Nanobody mutations against pyrimidine/purine nucleoside phosphorylase

The target is pyrimidine/purine nucleoside phosphorylase from Nitrosomonadales: MSDRIDNVSVGKKANVFFDGKCVSHSVFFPDGSRKTVGVVLPHSKLTFNVGTPELMEISGGTCQVRIAGESGFKTYAEGSSFSVAANGSFDIHTDADAVHYVCSFG

The starting nanobody (VHH), numbered sequentially along the chain, is: QVQLQESGGGLVQAGGSLRLSCAASGNISNIGYMGWYRQAPGKEREFVAGIEGDITLYADSVKGRFTISRDNAKNTVYLQMNSLKPEDTAVYYCAAEDLLTHRRYWGQGTQVTVSS

Predicted starting complex, target first:
Amino acid sequence: MSDRIDNVSVGKKANVFFDGKCVSHSVFFPDGSRKTVGVVLPHSKLTFNVGTPELMEISGGTCQVRIAGESGFKTYAEGSSFSVAANGSFDIHTDADAVHYVCSFG
Amino acid sequence: QVQLQESGGGLVQAGGSLRLSCAASGNISNIGYMGWYRQAPGKEREFVAGIEGDITLYADSVKGRFTISRDNAKNTVYLQMNSLKPEDTAVYYCAAEDLLTHRRYWGQGTQVTVSS
């Protein structure tokens, strides 16, 4: 996994969700596509509902994730990823470390 | 839910200008990205321009000729189309996306016809 995304524009104003427990920036590629790069703060238990298919790539830290329809939580560490179908959801739990991610969607 | 209403389409001579509008209504508090797409007969829908916050994006084919802008107070996005060419003829669709869920909403489309 590369430590950076090249050749993008970055929205300076952060997207802030869940009372500040999840913060991301939108990044924009030359072809018009977009991703978000974000952080889930330590000691967070969040539920994400998705409208379009999503790929979550963990770029730092370790989290526990339960995707709706699956039996339980699985561990996702740096370098791992998971996908969520359109109109799906997932729970994400963080412990002492923040979890860093790249979200691709669409 | 989110509703998008487009307006401003029509017939225009090559080299002319047209301004499209797209007003968003409904549960729009988390709508961030808005954009314009177009579909010519027999072709796939293609990206034209997008805006999120202060960031604007353009397809190569429209750079320098089209300008996207947004009035946040009116929840309306605009597409100023200058130096129009016959190849710009298409149905133009407005799109909006939720910042958290990334659900995309589409307008009904407005026809733009550029005659030579």

All structures, and all calls on whether a mutation raises, lowers or preserves binding, are computed rather than measured.

The first design makes R103L in the binder's CDR3, where the arginine rests against target G51. Once R103L is made, the predicted interaction with the target is undermined, so the starting sequence is kept. The variant cannot be placed reliably on the target. Leucine may be too short or too nonpolar for a spot beside a glycine, which offers mostly backbone.

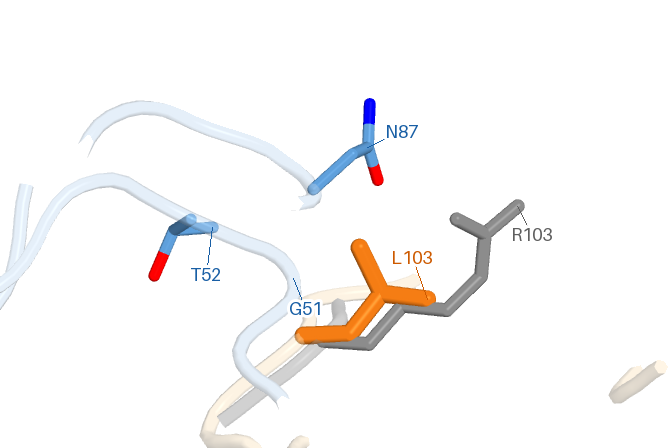
R103L near target G51, T52 and N87, with the old side chain in gray, the new one in orange and target residues in blue. In every panel, a dashed line is a polar contact in that particular model; the text follows the consensus of the predictions, so the two can differ.

Next is Y33W+I55V. Y33 in CDR1 lies against target R34, and I55 in CDR2 against target F28. After Y33W+I55V, the predicted affinity is much higher, and this becomes the best design so far. W33 reaches both target F28 and R34, while V55 still touches F28. Elsewhere, binder E97 picks up target F105, binder R103 gains a hydrogen bond to target N87, and binder E52 loses its salt bridge to target R34. The larger indole plausibly covers more of this patch, but the two mutations cannot be credited separately.

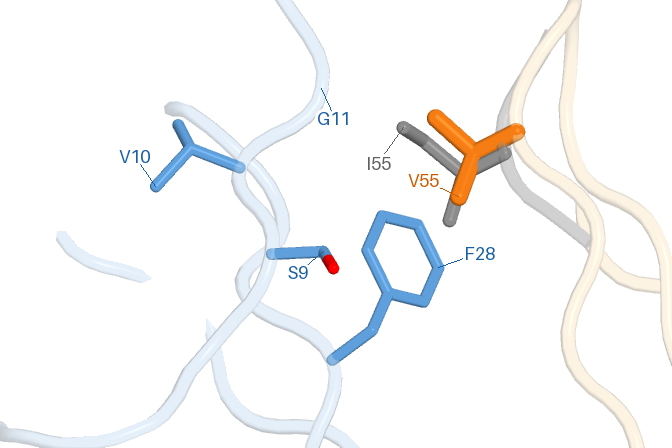
I55V with target S9, V10, G11 and F28.

E52D+L57F changes two CDR2 residues that touch target F28, with E52 also hydrogen bonding to target S26. In this variant, modelled recognition of the target is far poorer, and both mutations are dropped. No dependable binding geometry emerges. Aspartate may fall short of the serine, or phenylalanine may crowd the target's ring.

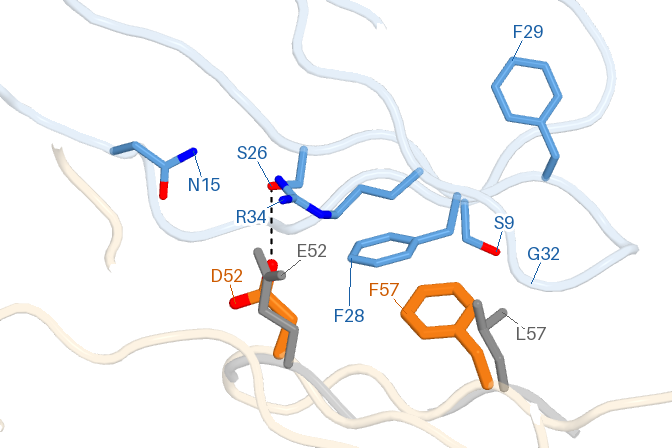
E52D+L57F with target S26, F28, R34 and their neighbours.

L100K+R103Y alters CDR3, where L100 sits among target F17, F18 and F48, and R103 touches target G51 and hydrogen bonds to N87. The pair is flagged for a large predicted loss of affinity and is not kept. Its contacts are uncertain, but a charge among three phenylalanines is likely costly, and tyrosine may not reproduce the arginine's hydrogen bond.

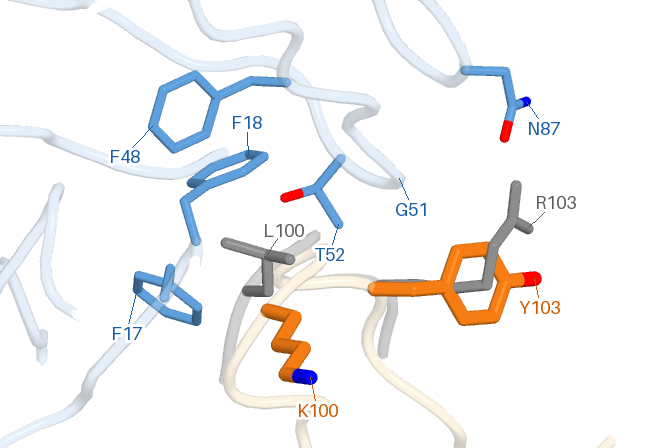
L100K+R103Y with target F17, F18, F48, G51, T52 and N87.

H102Y replaces a CDR3 histidine that leans on target F105. With H102Y, the computed affinity falls sharply, so histidine stays. There is no trustworthy model of the new complex, though one possibility is that the longer tyrosine does not fit the space histidine occupies.

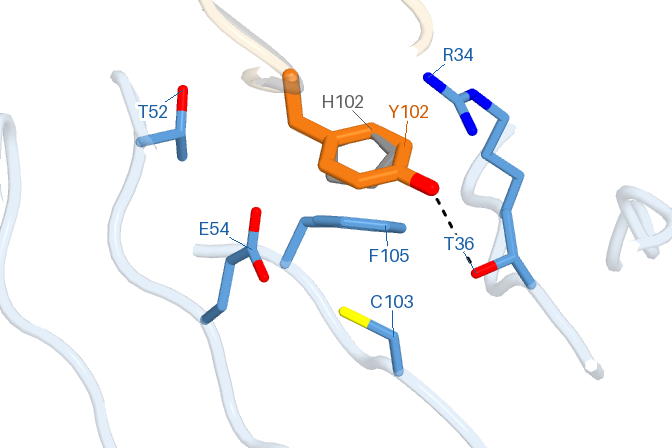
H102Y with target E54, C103, F105 and nearby residues.

L100W enlarges the CDR3 leucine that contacts target F17, F18 and F48. Once it is made, the interaction is predicted to be severely weakened, and leucine is retained. The binder's position becomes uncertain. Tryptophan suits aromatic neighbours chemically, so its bulk is the more likely problem.

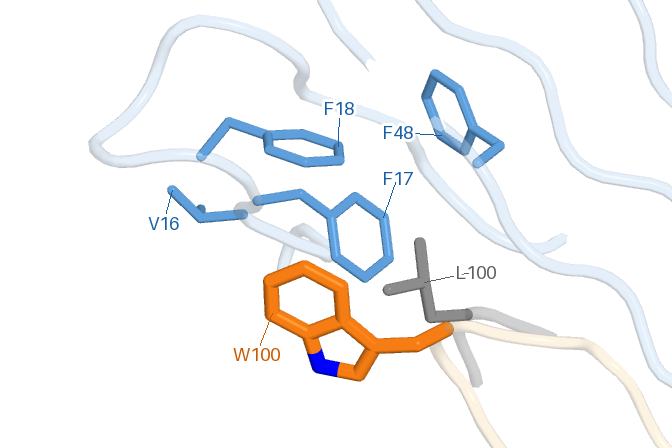
L100W with target V16, F17, F18 and F48.

L99F+R104F puts two phenylalanines into CDR3. L99 touches target F17, and R104 sits near the like charge of target R34. After these mutations, the expected affinity is much lower, and neither is carried forward. With no reliable structure, the cause is unclear. Any relief of charge repulsion seems to be outweighed, perhaps by the difficulty of fitting one or both rings.

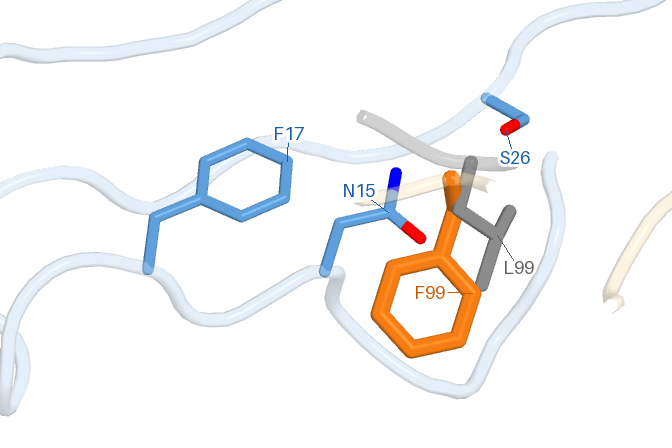
L99F with target N15, F17 and S26.

E52Q removes the charge from the CDR2 residue that hydrogen bonds to target S26 and touches F28. In the E52Q variant, predicted recognition is better, and the mutation joins Y33W+I55V in the best design so far. Glutamine makes the same contacts, so these do not explain the gain. With the salt bridge to target R34 already gone, a neutral amide may hold the hydrogen bond while costing less to strip of water.

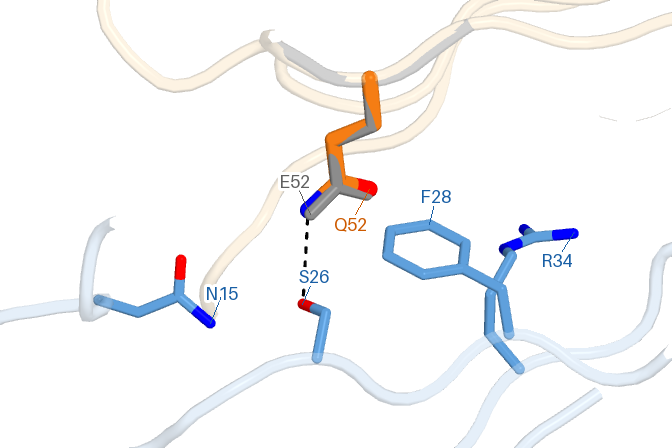
E52Q with target N15, S26, F28 and R34.

L99M exchanges the CDR3 leucine on target F17 for an unbranched side chain. The prediction flags a large affinity loss, and L99 remains. Methionine only grazes target N15, F17 and S26. This suggests that the branched shape of leucine gives a snug fit that a flexible residue of similar size does not.

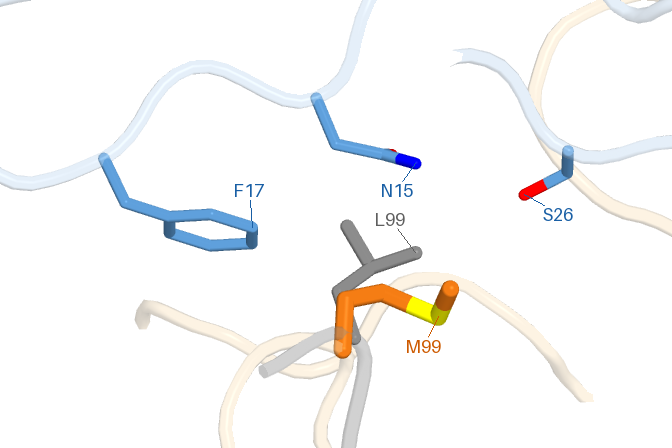
L99M with target N15, F17 and S26.

Q52M replaces the CDR2 glutamine, which hydrogen bonds to target S26 and lies against F28. With Q52M, the modelled affinity drops steeply, so glutamine is kept. Methionine touches both target residues but makes no hydrogen bond, and binder framework residue F47 loses contact with target D31. The position appears to need a polar tip as well as sufficient reach.

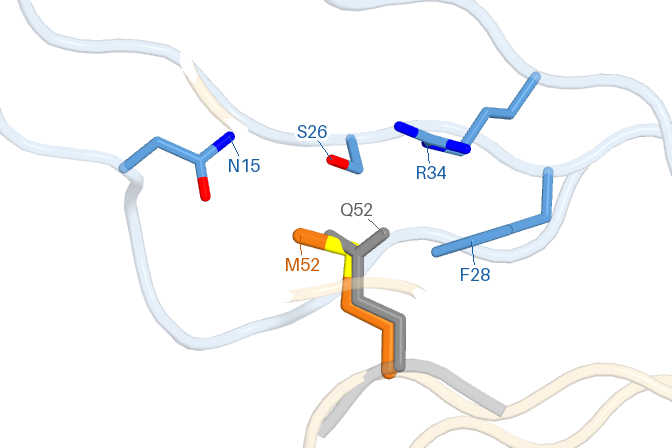
Q52M with target N15, S26, F28 and R34.

E97Q neutralizes a CDR3 glutamate that forms a salt bridge with target R34 and touches F105. Once E97Q is made, the computed interaction is badly undermined, and the mutation is discarded. No convincing arrangement of the complex is found. Because glutamine is nearly the same shape as glutamate, loss of the charge pairing is the likely cause.

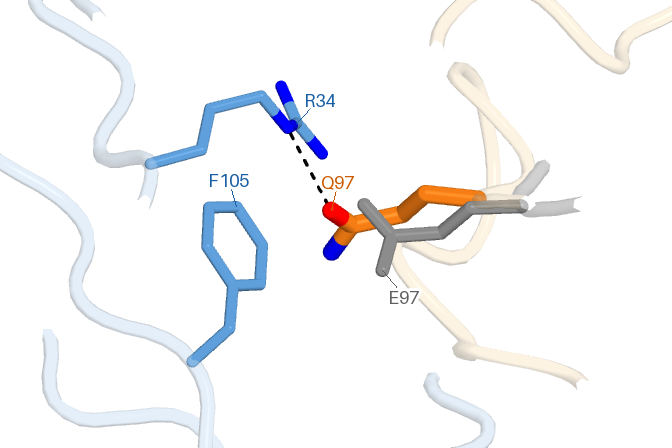
E97Q with target R34 and F105.

L57I moves the branch point of a CDR2 side chain that rests on target F28. After L57I, the predicted affinity is higher, making Y33W+E52Q+I55V+L57I the best design so far. Isoleucine keeps target F28 and adds P30. Its shape probably fits this nonpolar patch more closely without adding bulk.

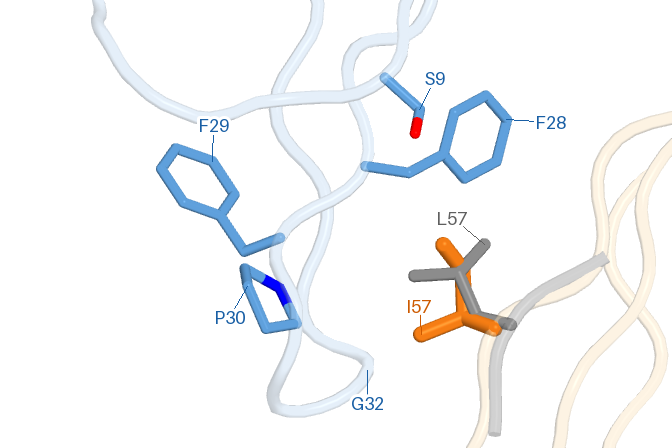
L57I with target S9, F28, F29, P30 and G32.

W33D+I57L places an acid in CDR1 and restores leucine in CDR2. Beforehand, W33 touches target F28 and R34, and I57 touches target F28 and P30. In this variant, recognition is predicted to be far poorer, and the pair is rejected. The new contacts cannot be assigned with confidence. I57L undoes an earlier gain, and aspartate, though opposite in charge to target R34, probably cannot replace the broad surface of tryptophan.

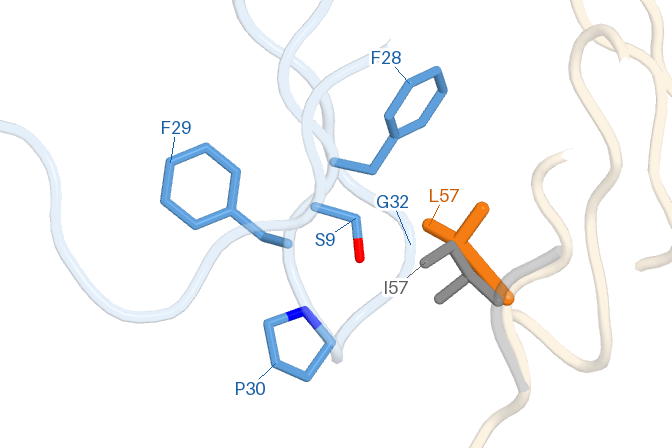
I57L, laid onto the earlier design's pose, with target S9, F28, F29, P30 and G32.

H102W enlarges the CDR3 histidine, which now contacts target E54 as well as F105. It is flagged for a large drop in computed affinity and is not adopted. The bound geometry is uncertain. Together with H102Y, the result suggests that this site needs histidine's small size or its particular polarity, and that an aromatic ring alone is not enough.

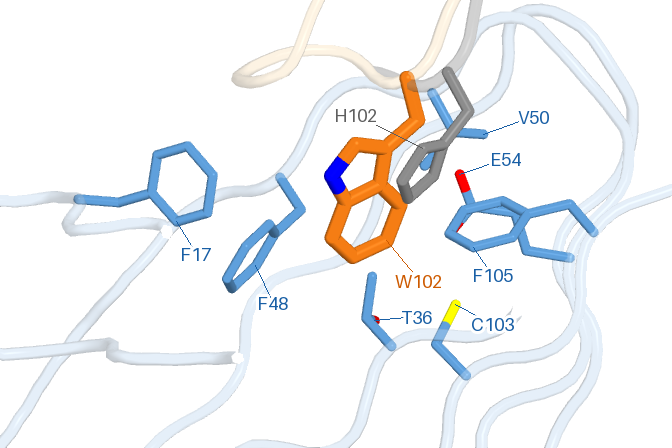
H102W with target E54, F105 and surrounding residues.

L100F puts a phenyl ring at the CDR3 position that meets target F17, F18 and F48. With L100F, the predicted affinity stays about where it was, and the best design so far keeps leucine. F100 contacts only target F17, which binder L99 no longer touches. A favorable pairing of rings may offset the lost contacts, although the contacts alone do not account for the tie.

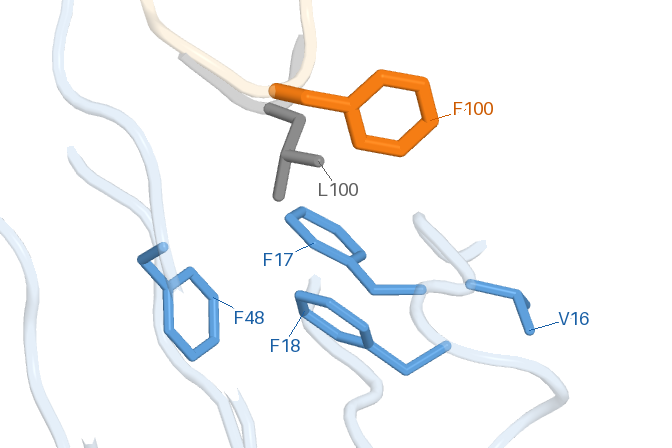
L100F with target V16, F17, F18 and F48.

W33R+T101Y changes CDR1 and CDR3 together. W33 covers target F28 and R34, while T101 touches target N49 and shares a backbone-to-backbone hydrogen bond with G51. Once both mutations are made, the modelled interaction is greatly weakened, and neither is kept. The binder has no well-supported placement. Arginine may repel target R34, and tyrosine may push the paired backbones apart, but their effects cannot be separated.

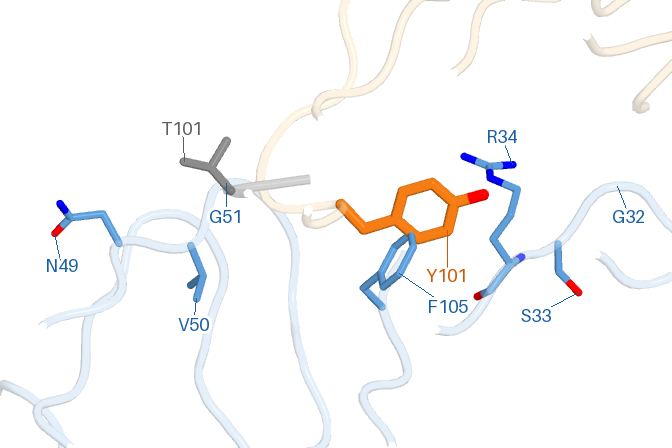
T101Y, laid onto the earlier design's pose, with target N49, V50, G51 and their neighbours.

The best design overall is Y33W+E52Q+I55V+L57I, which has a confidently modelled interface and is predicted to bind far better than the starting nanobody. Its sequence is: QVQLQESGGGLVQAGGSLRLSCAASGNISNIGWMGWYRQAPGKEREFVAGIQGDVTIYADSVKGRFTISRDNAKNTVYLQMNSLKPEDTAVYYCAAEDLLTHRRYWGQGTQVTVSS

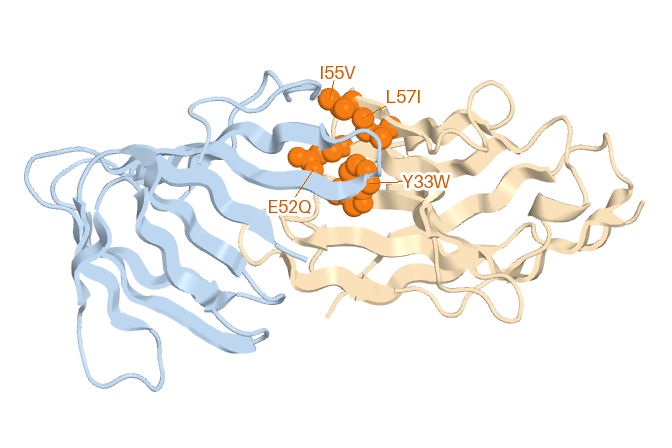
The whole final complex, with the target in pale blue, the binder in pale orange and the side chains that differ from the start as orange spheres.

The predictions favor a binder that surrounds target F28 with closely fitting side chains: tryptophan at 33, which also covers target R34, valine at 55, and isoleucine at 57, which extends to target P30. Binder position 52 does best with a neutral, polar glutamine that reaches target S26, whereas position 97 needs its negative charge opposite target R34. Framework F47 adds contact with target D31 and G32.

In CDR3, the predictions favor the original residues. L99 and L100 supply branched hydrophobic side chains around target F17, with phenylalanine tolerated at 100. T101 pairs its backbone with target G51, H102 fits against target E54 and F105, and R103 hydrogen bonds to target N87. The changes to avoid are tryptophan at 100, larger rings at 102, methionine at 52 or 99, leucine at 103 and loss of the charge at 97. Charged residues at 33 or 100 also look unfavorable, though they appear only alongside other mutations.